The binder covered a patch of the uridine diphosphate glucose pyrophosphatase NUDT14, from Polyphaga, made up of a largely hydrophobic helix face, a neighbouring strand and nearby loops. It was a 69-residue minibinder that laid two helices across this surface. All structures and binding effects described here were predicted by computation, not measured in a laboratory.

Target sequence: MNNITNIVMKPLEKSIYLKPYTMHFTQNGAKRTWDLLSIHDSVAILLFNISRNVLIMVKQFRPAVYLGTINPEDRKMDSQIDTKKYPPENGITIEFCAGIVDKKLSLAEIAKEEILEECGYDVPLSSLQFIGSYRSGVGTSASVQTAYYCEITDEMKVTEGGGTEEELIEVIEMTVADVKKYVTQQDIVQSPPSFLFGIYWFLLNKGPSLKL

Starting binder: SNKITKEDALPMLRPLMQQLDDVQDRMARRRAADDSDDDGGYSAAERAADRQEQRQIRQQMPAVLERVQ

Modelled complex:
């Protein structure tokens, strides 16, 4: 994780990724409005390296997670956030390899591309196992997330990964025991709900969970 | 305890994920509303209650797995 400094909130001017709307409608005769945020759908890939029996995850700084830890009076527009009171480490997540659906490719092809870019593995499309699709953020965006499981080997690693020029991603390896400890910890788990679901799916279907 | 099959467990886990996602979405909306000049924003007590709800839901997930034969 890199040194993160000089954090300032600015009003959103234009975004190619976040499109706000207000829906106007009539429900049971009453006029209603609801603010919405349109965002891209996404894929996520639970990677299990069978050469060494480790899960391959990514760490990254998520500004949205960091923002969620800051009291509103401490994050006024155009002022620097006090990183001594709010360490940027509060925004570091552990997640699956993931990417947005913003190309004219199949979901499996997008998943394959993200595995290479983020984690450095070149996998066959046939190795991707569909886990499921679900909506996330149903009160706001309701984007669709599609999850895959993929077994990989050390021979499939062709680069170090780390993401593209606009991403800074750390590839990490966790044993099954380490990930079990992480998802059952008492403190806040700095991972999305889909990560928790994916890990428990893995333990149920692939691990020695028969003795859990 | 009540033992269940693997086929029973997965449908129990999916709603828990959805409940966590719903709480996170609610918290994000409440934080956004609190950034207004509204004095009736998202109090410390309300934030603590939401975090407690997240913890309670999260703890149910491993409990499901413990029931699998």

Each mutant carried one swap and was compared with the incumbent, the best design up to that point.

## Arg58Lys

Arg58, in the binder's second helix, hydrogen-bonded to the backbone of target Gln185 and Asp187 and lay against Val189 and Leu196. Swapping it for lysine was predicted to be severely damaging. The mutant could not be placed on the target with confidence. Lysine kept the charge, so the shape and hydrogen-bonding geometry of the side chain probably mattered more.

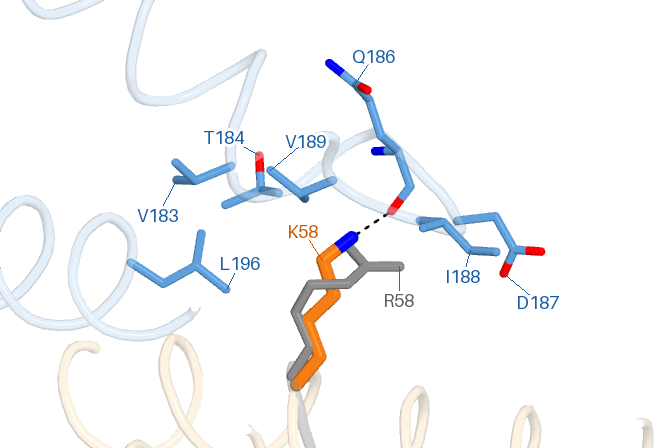
Arg58Lys near target Asp187, Val189 and Leu196, with the old side chain gray, the new one orange and target residues blue. Only one of the repeated predictions is pictured each time, with dashes for its possible hydrogen bonds; the discussion ignores those that don't recur across predictions.

## Lys6Ala

Lys6, early in the binder's first helix, rested on target Leu204. The alanine mutant ranked far lower. Ala6 hardly reached Leu204, the binder shifted, and its Leu10 and Met61 lost target Phe197 while Leu13 lost Tyr200. Lysine's long hydrocarbon stem had probably steadied this end of the interface.

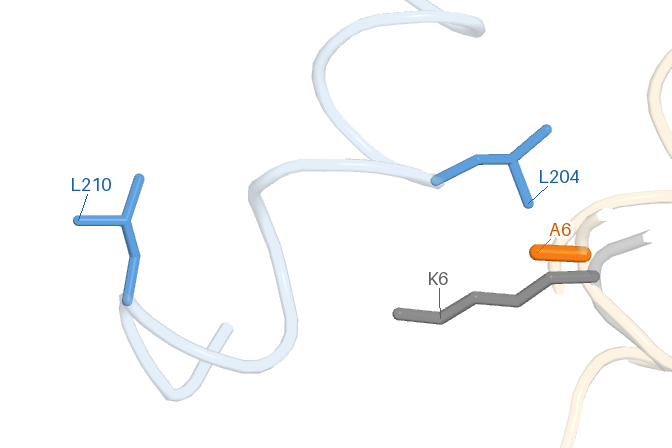
Lys6Ala with target Leu204 and Leu210.

## Leu10Ile

Binder Leu10, a turn further along, packed against target Phe197 and Trp201. Isoleucine was predicted to be tolerated. It kept Trp201 but gave up Phe197, while binder Leu65 picked up Leu204. An aliphatic side chain of the same size apparently served about as well.

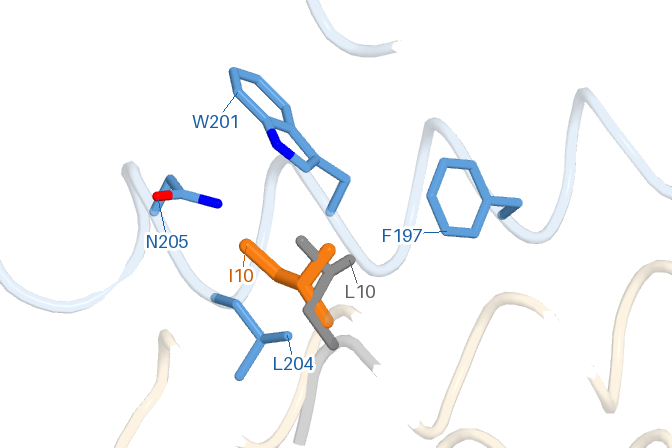
Leu10Ile with target Phe197 and Trp201.

## Met61Phe

Met61, in the binder's second helix, sat on target Leu196, Phe197 and Tyr200. With phenylalanine, the design was predicted to bind more tightly and became the incumbent. The ring touched Leu196 and Tyr200 but not Phe197. Binder Leu13 gained Trp201 and Leu204, and Leu10 traded Phe197 for Asn205, although a few other contacts lapsed. The rigid ring may have seated both helices better on the hydrophobic face.

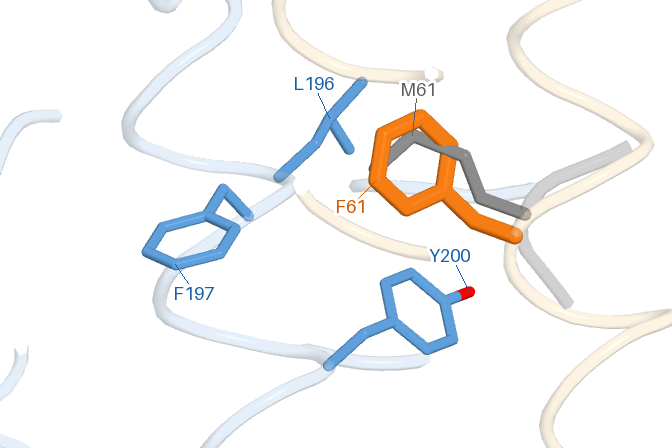
Met61Phe with target Leu196, Phe197 and Tyr200.

## Arg55Lys

Arg55, in the second helix, formed a salt bridge with target Asp187. The lysine mutant ranked level with the incumbent and was not kept. Lys55 only grazed Asp187, suggesting that the bridge contributed little, as is common for exposed ion pairs.

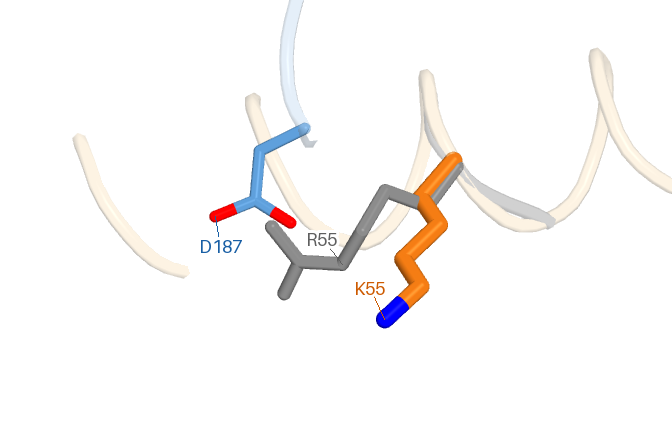
Arg55Lys with target Asp187.

## Arg51Lys

Arg51, a turn earlier, leaned on Ile188 in a target loop. Lysine left the predicted binding essentially unchanged. It made no lasting contact with the target, so the packing at this edge was probably dispensable.

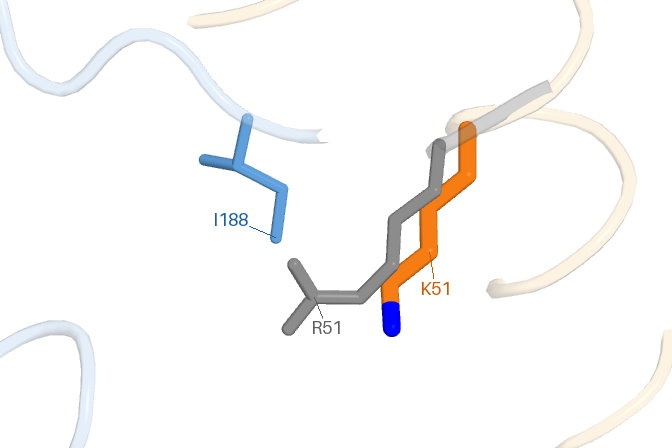
Arg51Lys with target Ile188.

## Arg58Gln

In the incumbent, Arg58 hydrogen-bonded to the backbone of target Gln186 and Asp187 and touched Leu196. Glutamine was predicted to be advantageous, and this mutant, still carrying Phe61, took over as incumbent.

Gln58 bonded to the backbone of Asp187 and Val189 and packed against Ile188 and Val189. Nearby, binder Gln54 gained Ile188 and Arg55 packed onto Asp187. An amide can both donate and accept hydrogen bonds, whereas arginine and lysine only donate. That, with its shorter reach, may have made glutamine a better match for the loop's backbone.

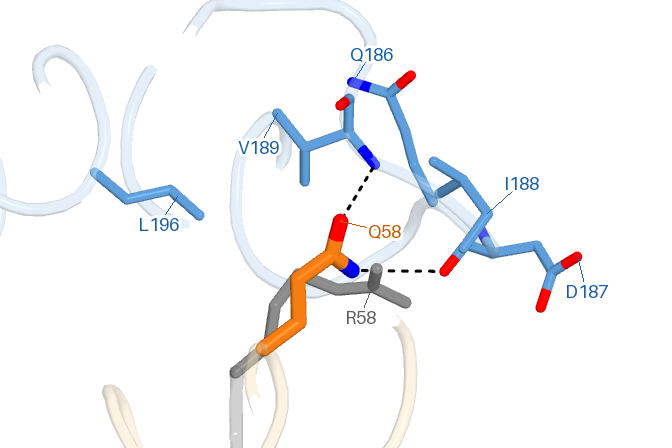
Arg58Gln with the target loop from Gln186 to Val189, and Leu196.

## Phe61Met

This swap restored methionine where Phe61 lay on target Leu196 and Tyr200. The mutant was predicted to bind more weakly. Met61 touched the same residues, but binder Leu13 lost Trp201 and Leu204, and Leu10 lost Asn205, despite some gains along the second helix. This supported the idea that the ring helped by improving how the first helix sat.

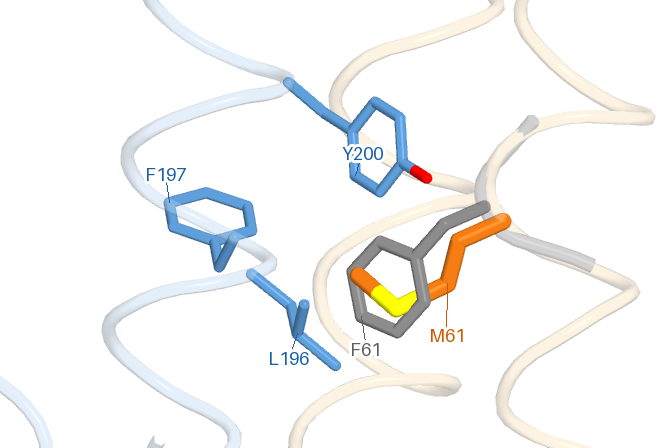
Phe61Met with target Leu196, Phe197 and Tyr200.

## Arg14Met

Arg14, in the first helix, hydrogen-bonded to the backbone of Ser133 in the target strand. Methionine ranked about the same, so the incumbent stayed. Met14 lay against Tyr134 and Phe197 instead, and this hydrophobic packing plausibly made up for the missing bond.

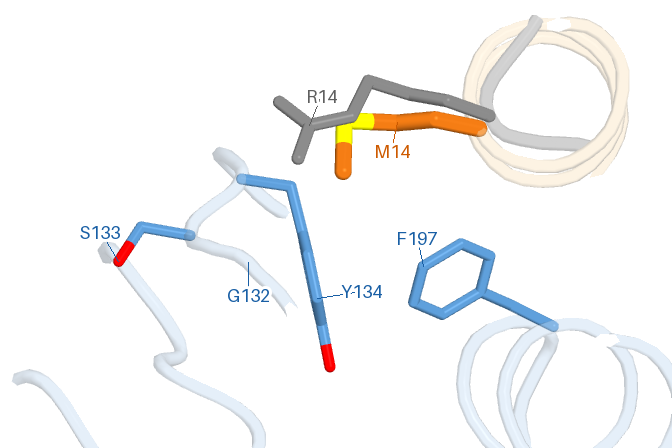
Arg14Met with target Ser133, Tyr134 and Phe197.

## Asp21Glu

Asp21, further down that helix, packed against target Ser136 and hydrogen-bonded to it and to the backbone of Gly137. Lengthening it to glutamate was predicted to be tolerated, with no net gain. Glu21 preserved these interactions and also reached Pro193, while binder Asp25 gained a bond to the Val138 backbone. The site seemed to accept a carboxylate at either length.

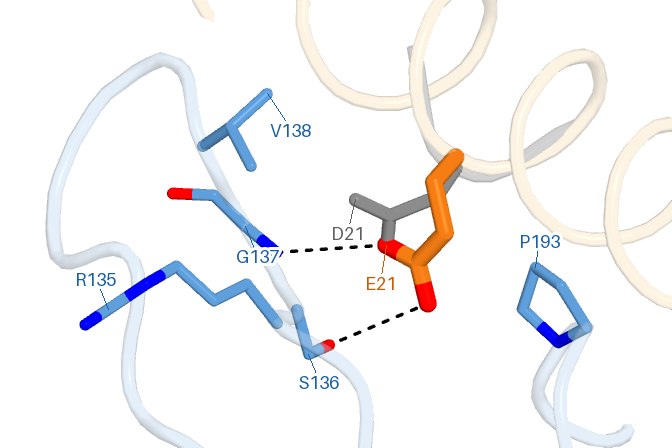
Asp21Glu with target Ser136, Gly137 and Pro193.

## Leu10Tyr

By now, binder Leu10 contacted target Trp201, Leu204 and Asn205. The tyrosine mutant ranked lower. Tyr10 kept Trp201 and reached Phe197 but left Leu204 and Asn205, and binder Leu13 lost Trp201. Since isoleucine had been tolerated, the larger ring was probably too bulky to share this surface with Leu13.

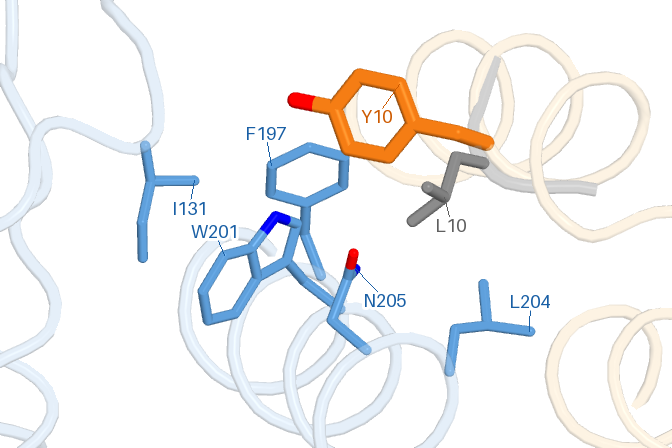
Leu10Tyr with target Phe197, Trp201, Leu204 and Asn205.

## Leu65Pro

Leu65, late in the binder's second helix, covered target Tyr200, Leu203 and Leu204. Proline was predicted to be highly damaging, and no reliable binding pose emerged. Proline lacks the backbone NH that a helix needs, so it likely distorted the helix as well as removing leucine's packing.

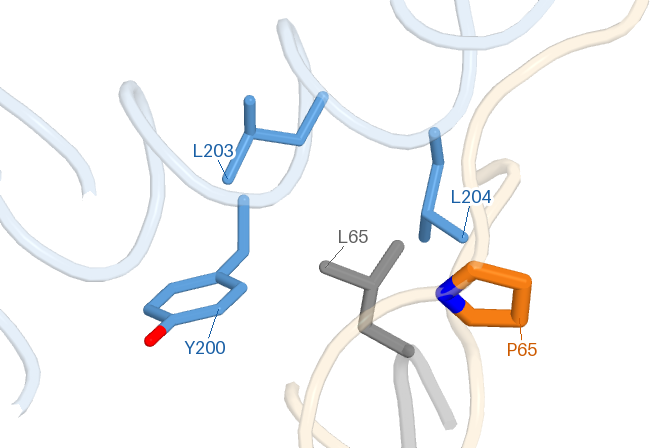
Leu65Pro laid onto the incumbent's pose, with target Tyr200, Leu203 and Leu204.

## Arg51Asp

Binder Arg51 only brushed target Ile188 in this incumbent. Reversing its charge with aspartate made no real difference to the ranking. Asp51 packed against Ile188, and binder Gln58 and Gln59 bonded to the Gln185 backbone, while Leu10 lost Asn205. Together with the lysine result, this suggested a permissive position.

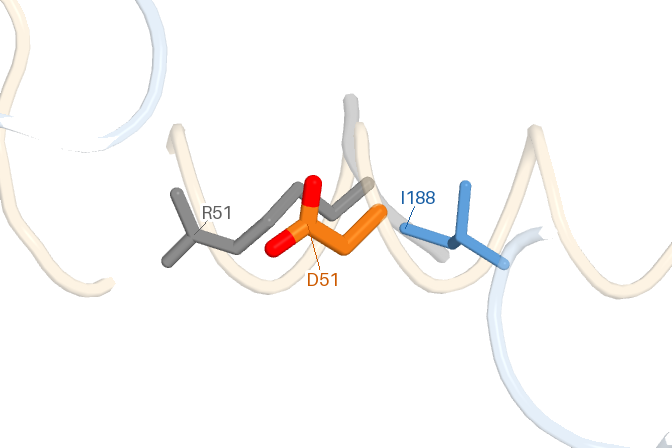
Arg51Asp with target Ile188.

## Leu13Ala

Leu13, in the first helix, nestled among target Phe197, Tyr200, Trp201 and Leu204. Cut back to alanine, it gave a design predicted to bind far more weakly. Ala13 still touched Phe197 and Tyr200 but lost Trp201 and Leu204, and binder Arg55 lost its salt bridge. New backbone bonds to target Gln185 did not compensate, probably because a methyl group left the hydrophobic core underfilled.

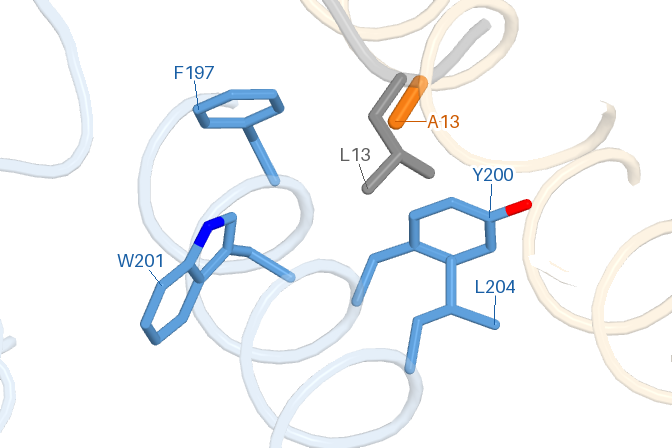
Leu13Ala with target Phe197, Tyr200, Trp201 and Leu204.

## Lys6Met

Binder Lys6 still rested on target Leu204. Methionine ranked on a par with it and was not carried forward. Met6 held on to Leu204 and added Asn205. Set beside the alanine result, this implied that the position needed length for packing rather than positive charge.

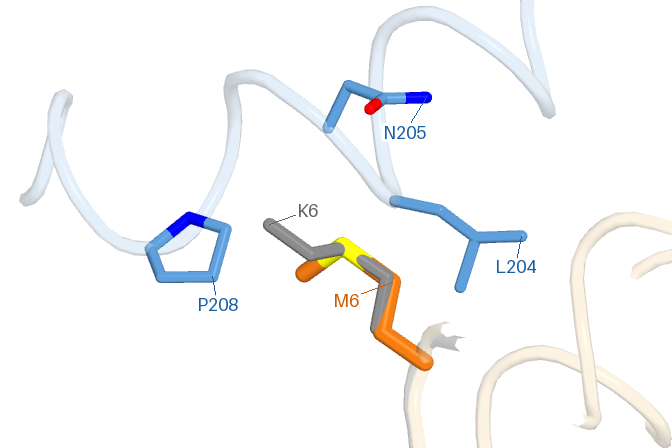
Lys6Met with target Leu204, Asn205 and Pro208.

## Leu13Gln

Here glutamine replaced the binder leucine lying against target Phe197, Tyr200, Trp201 and Leu204. The mutant ranked far below the incumbent, and its position on the target was uncertain. Glutamine is close to leucine in size, but burying its polar amide among these side chains was likely costly. The site appeared to need both bulk and hydrophobicity.

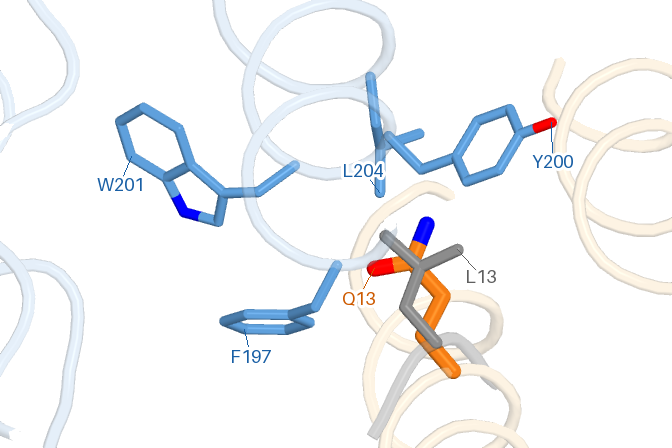
Leu13Gln with target Phe197, Tyr200, Trp201 and Leu204.

## Asp25Asn

Asp25, in the first helix, packed on target Gly139 and hydrogen-bonded to its backbone and to Thr140. Asparagine was predicted to be tolerated but brought no advantage. Asn25 merely skimmed the loop from Gly137 to Gly139. The lost bonds may have been worth little more than bonds to water, though the contacts alone did not explain the result.

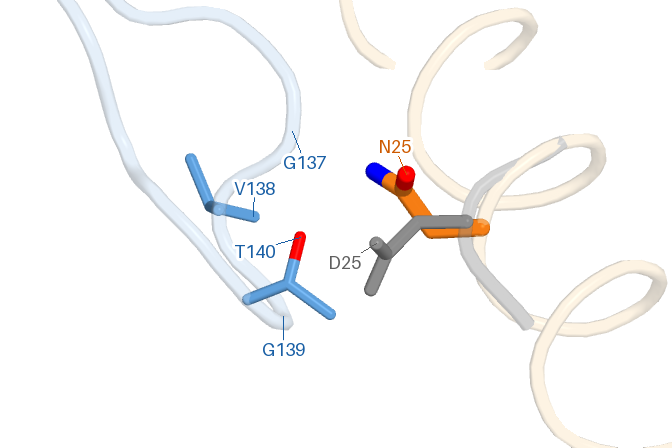
Asp25Asn with the target loop from Gly137 to Thr140.

## What the predictions favored

The best design combined Met61Phe and Arg58Gln. It ranked far higher than the starting binder, and its interface was predicted with confidence.

Final binder: SNKITKEDALPMLRPLMQQLDDVQDRMARRRAADDSDDDGGYSAAERAADRQEQRQIQQQFPAVLERVQ

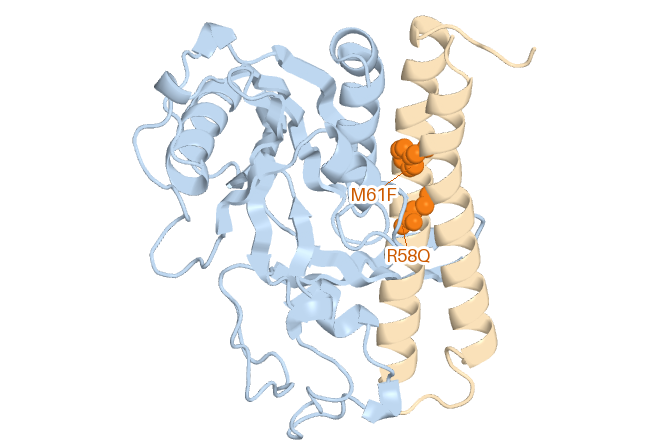
The final complex, with the target pale blue, the binder pale orange and the side chains that differ from the start as orange spheres.

Above all, the predictions favored close hydrophobic packing on the target helix from Leu196 to Leu204. On the binder, that meant leucine at 13, phenylalanine over methionine at 61, a medium aliphatic residue at 10, a long side chain at 6 and the helix-compatible leucine at 65. Binder Met17 also packed on target Tyr134, Pro193, Ser194 and Phe197, but was never varied.

At the target loop from Asp187 to Val189, the predictions preferred glutamine at binder position 58, where it could bond to the backbone. Positions 14, 21, 25, 51 and 55 accepted the swaps tried, even when a hydrogen bond or salt bridge disappeared. The changes to avoid, by these predictions, were shrinking 6 or 13, making 13 polar, crowding 10 with tyrosine, and placing lysine at 58 or proline at 65.